Single substitutions in a minibinder modelled against an EthD family reductase

The starting design is a 91-residue minibinder that sits with one β-strand laid along a helix of its target, an EthD family reductase from a Dehalococcoidia bacterium. All structures and outcomes described here come from computational prediction, and none from a binding experiment.

Target sequence: MLTDMKCLFVVMMDIDEDKEADFNRVYDEEHIPILLQVPGVIDAARFKTSTEGAPKYVAIYEVENADVPESDAFREASDIGEWAPKIRPFTKNRSRIIYERI

Starting binder sequence: QVLLIVRKKGESKPPIVDPVDTEKEPYKFDSQNRYFKVEGVFKKEGDKYKLNLKVYDKKTGKETEKDFELDAKKEESTVELGDYTVIVKKR

Co-folded model of the target and the binder:
Amino acid sequence: MLTDMKCLFVVMMDIDEDKEADFNRVYDEEHIPILLQVPGVIDAARFKTSTEGAPKYVAIYEVENADVPESDAFREASDIGEWAPKIRPFTKNRSRIIYERI
Amino acid sequence: QVLLIVRKKGESKPPIVDPVDTEKEPYKFDSQNRYFKVEGVFKKEGDKYKLNLKVYDKKTGKETEKDFELDAKKEESTVELGDYTVIVKKR
Repeated sequence: MLTDMKCLFVVMMDIDEDKEADFNRVYDEEHIPILLQVPGVIDAARFKTSTEGAPKYVAIYEVENADVPESDAFREASDIGEWAPKIRPFTKNRSRIIYERI
Repeated sequence: QVLLIVRKKGESKPPIVDPVDTEKEPYKFDSQNRYFKVEGVFKKEGDKYKLNLKVYDKKTGKETEKDFELDAKKEESTVELGDYTVIVKKR
């Protein structure tokens, strides 16, 4: 499991409170499943925190290598469905970080 | 406007989600994740959806195929294909 992971793509963000229910629904029911259909995306999970000063939500993707999150297939998939038109404009404090296993 | 969702019964594995383009005649799809593949054809004919769906389970190697006719007026329809639940819903 963790010992087999070679590359992580970590996306953190906040969301407007009045959009939070839709954000979680679309992320879990549509966005993550569609991204898991992209070649080189192995697995994904989402987490939240109550820690002050950090974005509330993180999505962690296990990917085959650092090129996957930058691929055309990944970018195209991330625009499919309700995420791009209905959720993305309301996201804040976004970060996208690729980590490779040492 | 329409989502096709295919989920393996009794397991927490991710579903396949395909945003169906109902303006294509027909709409052909071919999607997979690490657990299974789906492929088929979707058509809207008046008040009905016609769906041919094939699922290939990557763990067992089993392939199951079925034709479905669904009420296009419903917000959501659910049918079964072997070990899989198939949901067609408007978004």

Binder Pro14 and Pro15, in the loop before strand 2, rest on the target's helical Leu36 and Pro33, respectively. Within strand 2, Ile16 lies against target Gln37, Val17 packs against target Ile34 and makes a backbone hydrogen bond to Gln37, and Pro19 meets Ile80 in a target loop. Binder Arg34, in a loop, forms a salt bridge with Asp43 on a target strand. The C-terminal Arg91, in strand 8, pairs with target Glu30 and leans on target Glu82.

Each candidate carries one substitution in the binder and is compared with the incumbent, the best design up to that point, which is initially the starting design.

1. Val17→Leu is predicted to be tolerated, and the incumbent stays. The leucine keeps the packing against target Ile34 and the backbone hydrogen bond to Gln37, and it also reaches target Glu30. A somewhat longer aliphatic side chain apparently fits along this helix, although the added contact brings no clear benefit.

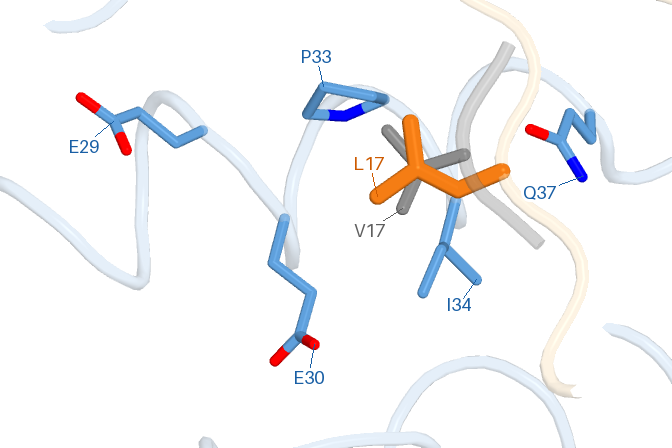
Val17→Leu, with the old side chain in gray, the new one in orange, and target Glu29, Glu30, Pro33, Ile34 and Gln37 in blue. These views use one predicted model apiece and draw its polar contacts as dashes; the text goes by what most predictions agree on, which may be fewer bonds.

2. With Arg91→Tyr, predicted affinity falls sharply. The arginine pairs with target Glu30 and lies against Glu82, whereas the tyrosine candidate cannot be placed on the target with confidence. Removing a positive charge from this acidic patch is a plausible cause, but the uncertain structure allows no closer reading.

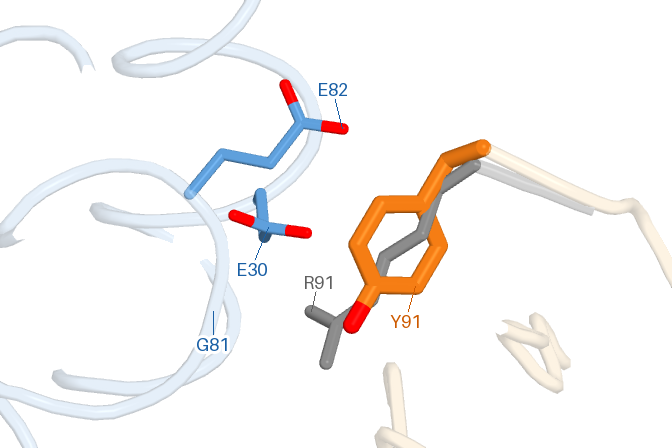
Arg91→Tyr, with the candidate superposed on the earlier design's pose, beside target Glu30, Gly81 and Glu82.

3. Ile16→Val leaves predicted affinity about level, so it is not carried forward. The shorter side chain only grazes target Gln37, and the binder loses both the Pro14 contact with target Leu36 and the Val17 backbone hydrogen bond. In exchange, binder Gln1 meets target Ile80, while binder Arg7 forms a salt bridge with target Glu29 and Pro15 packs against the same glutamate. These gains and losses seem to cancel.

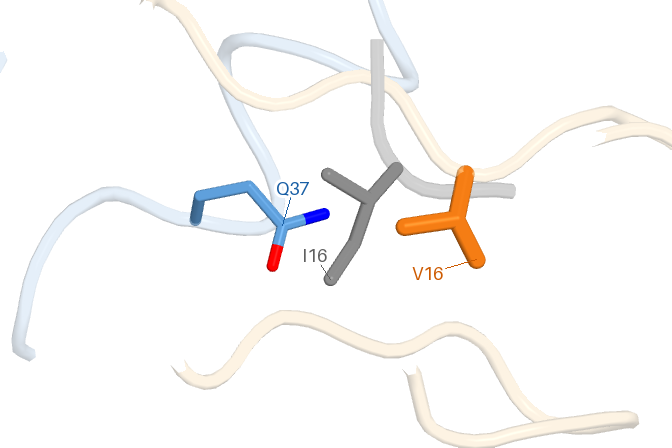
Ile16→Val beside target Gln37.

4. Pro14→Asn is strongly disfavored by the calculation. Where the proline rests on target Leu36, the asparagine merely brushes target Asp28, and the binder shifts. The Val17 backbone hydrogen bond is lost. Binder Pro15 now meets target Glu29, Pro19 meets target Ile34, and Ser31 hydrogen-bonds to target Gln37, without making up the deficit. Proline probably helps both by offering a nonpolar ring to the leucine and by stiffening the loop.

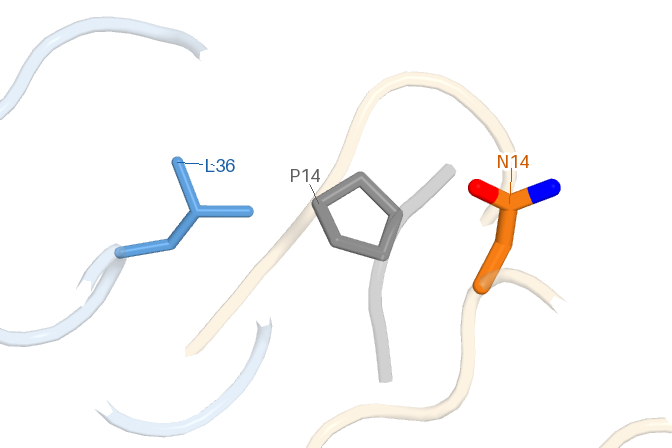
Pro14→Asn near target Leu36.

5. Gln32→Leu, in strand 3, is predicted to be damaging. Both the old and the new side chain lie at the fringe of the interface, in marginal contact with target Leu36 and Gln37. The leucine gains no real packing, and the contacts do not explain the decline.

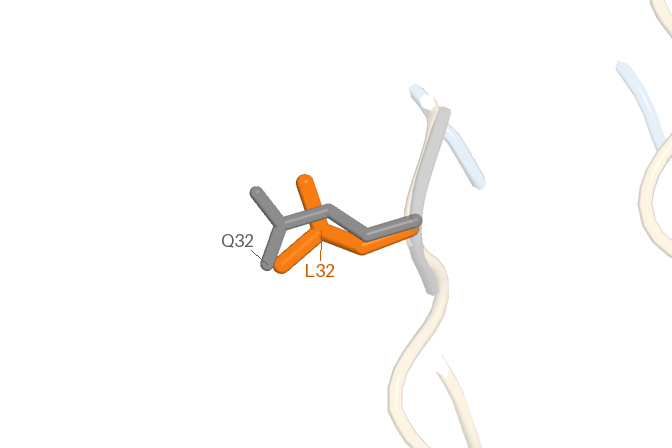
Gln32→Leu, with no target residue close enough to be drawn.

6. Predicted affinity falls steeply with Ser31→Val. The serine, also in strand 3, just reaches target Gln37; the valine makes no consistent contact, and the binder moves on the target. So light a contact hardly accounts for the loss, and a branched, nonpolar side chain may instead disturb the local shape of the binder.

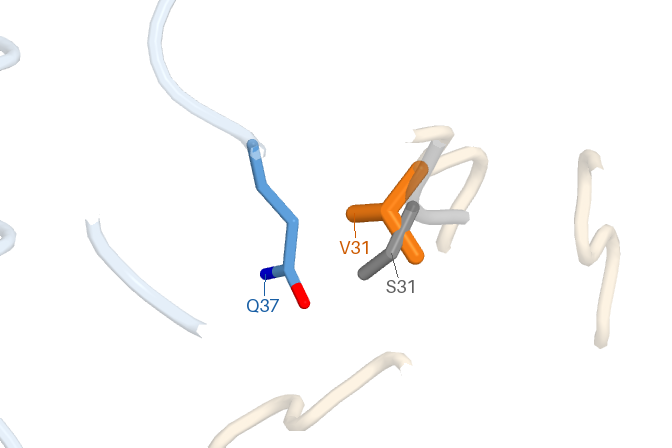
Ser31→Val near target Gln37.

7. The calculation is essentially indifferent to Pro19→His, and the starting design remains the incumbent. Histidine preserves the packing against target Ile80 and adds a hydrogen bond to target Glu30. The new bond may do little more than repay the cost of taking water away from two polar groups.

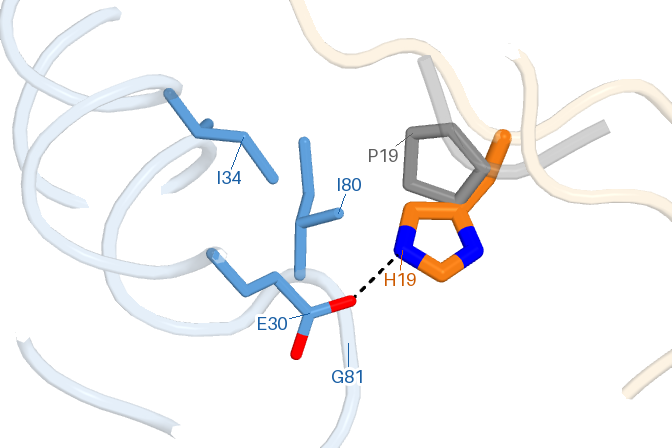
Pro19→His among target Glu30, Ile34, Ile80 and Gly81.

8. Arg34→Glu is predicted to be severely damaging. The salt bridge to target Asp43 is no longer possible, and the model finds no reliable placement for the candidate. The charge reversal would set one carboxylate near another, so repulsion probably adds to the loss of attraction.

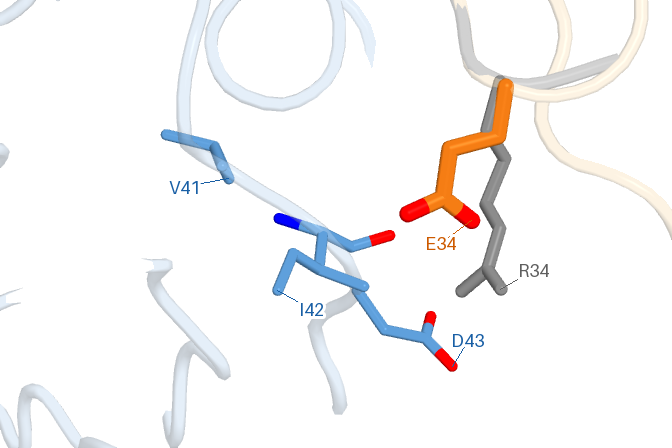
Arg34→Glu, with the candidate superposed on the earlier design's pose, beside target Val41, Ile42 and Asp43.

9. Arg34→Leu is disfavored by the calculation. The leucine gives up the salt bridge to target Asp43 and makes only glancing contact with the neighboring Ile42. A neutral side chain costs less than glutamate does, as would be expected if this position responds mainly to charge.

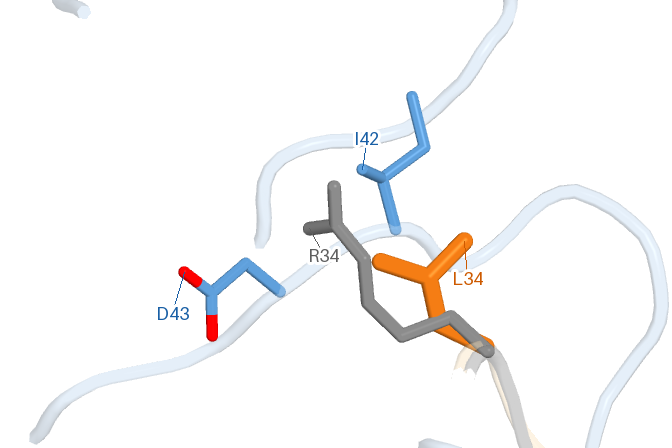
Arg34→Leu beside target Ile42 and Asp43.

10. Predicted affinity rises with Pro19→Val, and this candidate becomes the incumbent. Valine packs against target Ile80 just as proline does, so the gain is not explained by a new partner. Valine suits a β-strand and restores the backbone NH that proline lacks. Because histidine also restores that NH without benefit, the fit of a nonpolar side chain against the isoleucine may matter as well.

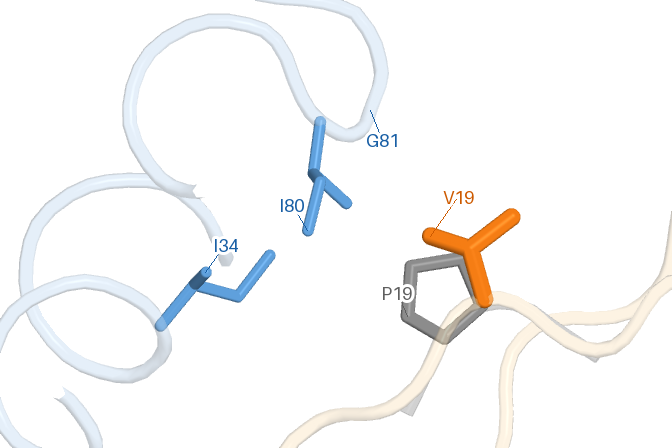
Pro19→Val among target Ile34, Ile80 and Gly81.

11. Leu3→Phe, made on the Val19 incumbent, is predicted to be highly damaging. The leucine, in strand 1, scarcely reaches target Glu30, whereas the phenylalanine packs against target Glu30, Ile80 and Gly81. Binder Arg91, which in this incumbent pairs with both Glu30 and Glu82, loses those salt bridges along with its packing against Glu82. The ring appears to crowd out the arginine, trading valuable charge pairs for less useful surface contact.

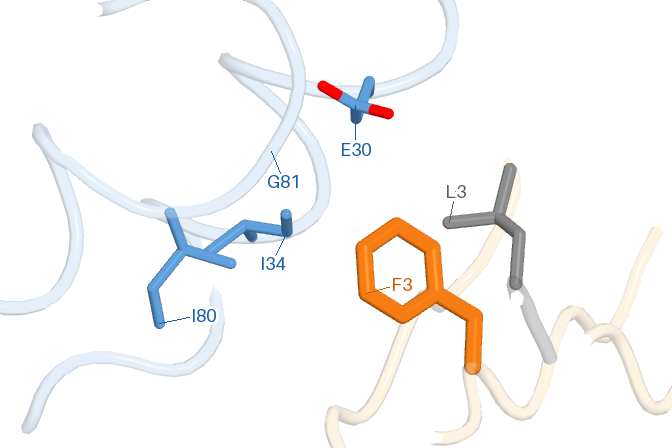
Leu3→Phe among target Glu30, Ile34, Ile80 and Gly81.

12. The calculation heavily disfavors Asn33→Tyr. This loop position goes from skimming target Leu36 to packing against it. Nearby, binder Arg34 gains a salt bridge to target Glu62, and binder Tyr35 packs against and hydrogen-bonds to target Asp43. At the other end of the site, however, Val19 leaves target Ile80 and Arg91 stops packing against target Glu82. The larger residue may tighten one end of the interface at the expense of the other.

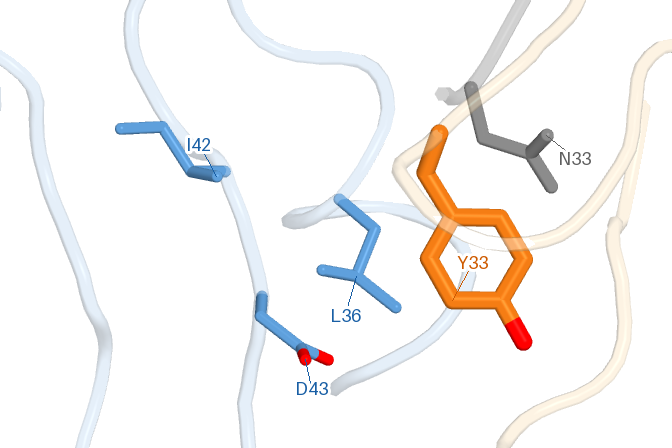
Asn33→Tyr near target Leu36, Ile42 and Asp43.

13. Val17→His brings a large fall in predicted affinity. In the incumbent, the valine covers target Pro33 and Ile34 while its backbone bonds to Gln37; with histidine, the binder's position becomes uncertain. Since leucine is tolerated here, this nonpolar face of the helix seems to accept a modest change in size but not a polar aromatic ring.

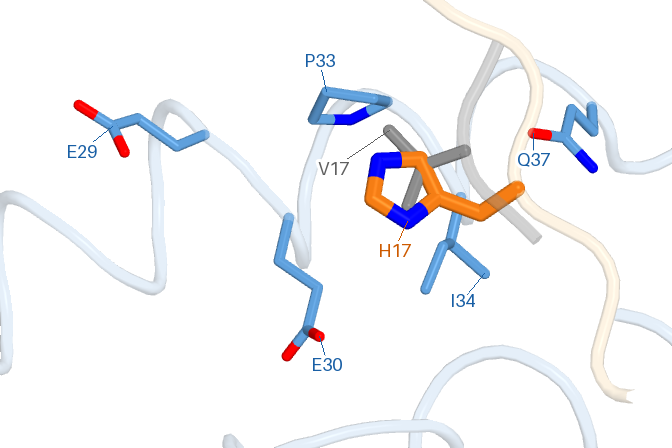
Val17→His among target Glu29, Glu30, Pro33, Ile34 and Gln37.

14. Arg91→Asn is strongly disfavored by the calculation. The arginine bridges target Glu30 and Glu82, despite lying near the like-charged target Arg25, whereas asparagine offers only a hydrogen bond to the backbone of target Gly81. The binder shifts, losing the Pro14 contact with target Leu36 and the Val17 backbone hydrogen bond. Binder Arg7 and Pro15 engage target Glu29, and Val19 meets target Ile34. A short, neutral amide seems unable to hold the binder as the arginine does.

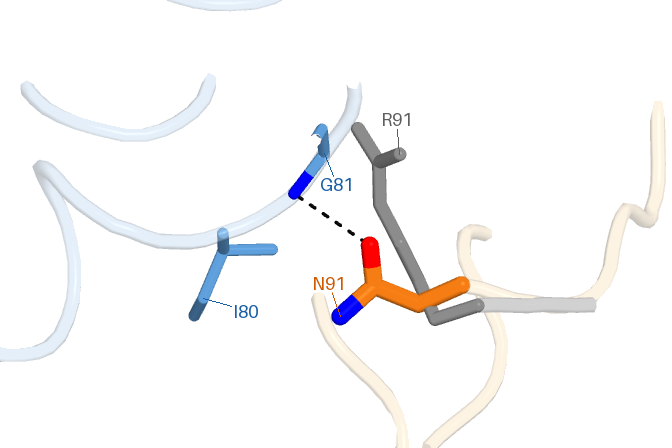
Arg91→Asn, with the old binder superposed on the new pose, near target Ile80 and Gly81.

15. Arg34→Leu, now tried on the Val19 incumbent, is predicted to be very damaging. Here the arginine both packs against target Ile42 and pairs with Asp43. Leucine retains the packing and loses only the salt bridge, which points to the charge pair as the main contribution of this position.

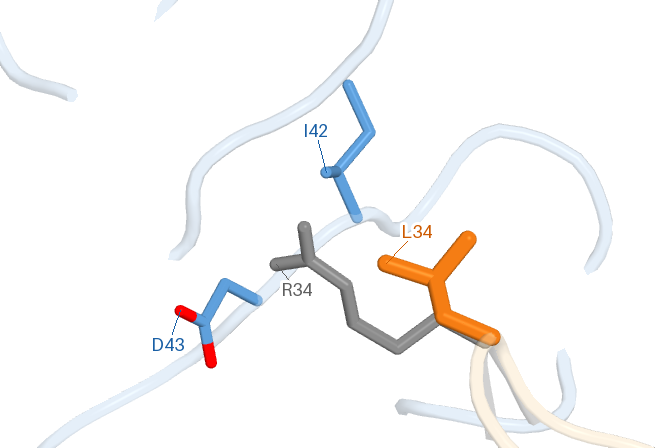
Arg34→Leu in the Val19 background, beside target Ile42 and Asp43.

16. With Arg91→Ser, predicted affinity drops a long way. Serine barely reaches target Gly81 and replaces neither salt bridge to Glu30 and Glu82. Binder Pro14 leaves target Leu36 and the Val17 backbone hydrogen bond breaks, while Gln1 picks up target Ile80 and Arg7 and Pro15 pick up target Glu29. Tyrosine, asparagine and serine differ widely in size yet all fare badly, suggesting that the missing positive charge is their common problem.

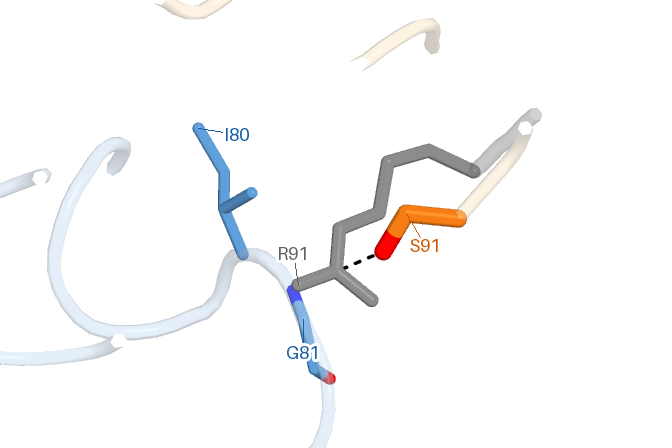
Arg91→Ser, with the old binder superposed on the new pose, near target Ile80 and Gly81.

17. Ile16→Tyr is disfavored by the calculation. The isoleucine makes only slight contact with target Gln37 in this incumbent, and tyrosine packs against it more fully, but the salt bridge between binder Arg91 and target Glu82 is lost. As valine is tolerated here, the added bulk may be the difficulty, perhaps nudging the binder enough to loosen that distant pair.

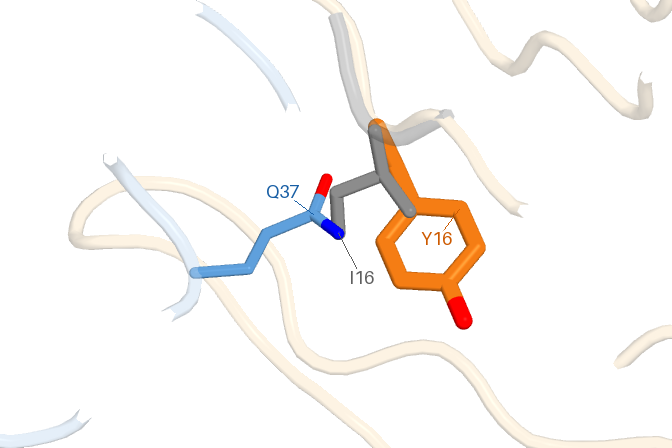
Ile16→Tyr beside target Gln37.

18. Val19→Tyr is predicted to be advantageous and replaces the incumbent. The tyrosine keeps the contact with target Ile80, extends its packing to target Glu30 and Gly81, and hydrogen-bonds to Glu30, although binder Arg91 no longer packs against target Glu82. Histidine makes a hydrogen bond to the same glutamate without gain, so the advantage probably depends on the larger ring spanning the space between the target's helix and loop.

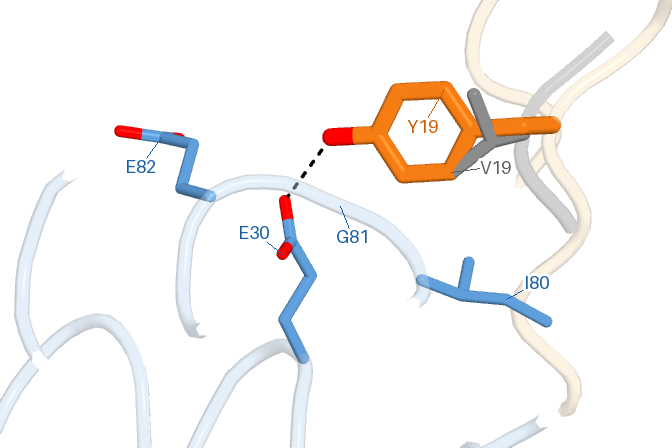
Val19→Tyr among target Glu30, Ile80, Gly81 and Glu82.

19. Predicted affinity falls when Gln32→Asp is made on the Tyr19 incumbent, which is therefore kept. Like glutamine, aspartate only grazes target Leu36 and Gln37, so the contacts give no explanation. A negative charge may be unwelcome near an acidic target, but leucine is also disfavored, so charge cannot be the whole account of this position.

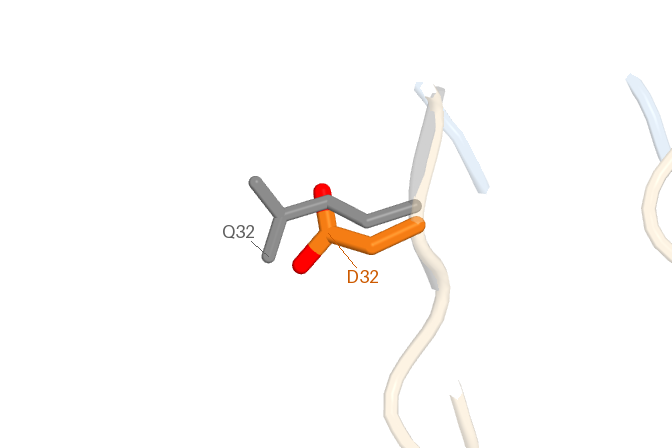
Gln32→Asp, with no target residue close enough to be drawn.

The best design overall is candidate 18. It differs from the start only by Pro19→Tyr, reached by way of valine, yet its predicted affinity is much higher and its interface is modelled with confidence.

Final binder sequence: QVLLIVRKKGESKPPIVDYVDTEKEPYKFDSQNRYFKVEGVFKKEGDKYKLNLKVYDKKTGKETEKDFELDAKKEESTVELGDYTVIVKKR

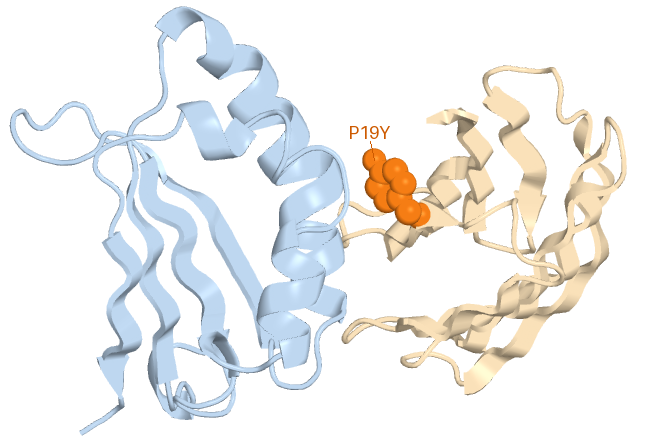
The whole final complex, with the target in pale blue, the binder in pale orange, and Tyr19, the side chain that differs from the start, as orange spheres.

The predictions favor a binder that covers the nonpolar face of the target's helix and places a positive charge toward each end of the site. Along the helix, binder Pro14 and Pro15 rest on target Leu36 and Pro33, and Ile16 lies against target Gln37. Val17 covers target Pro33 and Ile34 and bonds through its backbone to Gln37. The preferred side chains are proline at position 14 and modestly sized aliphatic ones at 16 and 17. Position 19 is the one place where a gain is found, and it does best with tyrosine, which packs across target Glu30, Ile80 and Gly81 while hydrogen-bonding to Glu30.

Arginine is favored over every replacement tried at binder positions 34 and 91. In the final model, Arg34 packs against target Ile42 and pairs with Asp43, while Arg91 pairs with target Glu82 despite the nearby target Arg25; its earlier salt bridge to Glu30 is not seen in this model.

The calculations argue against removing either charge, against asparagine at position 14 and against histidine at 17. They also disfavor aromatic rings at positions 3, 16 and 33, where extra local packing comes with the loss of Arg91 contacts. Binder Ser31 and Gln32 are best left unchanged, although they hardly reach the target and the reason for their sensitivity remains unclear.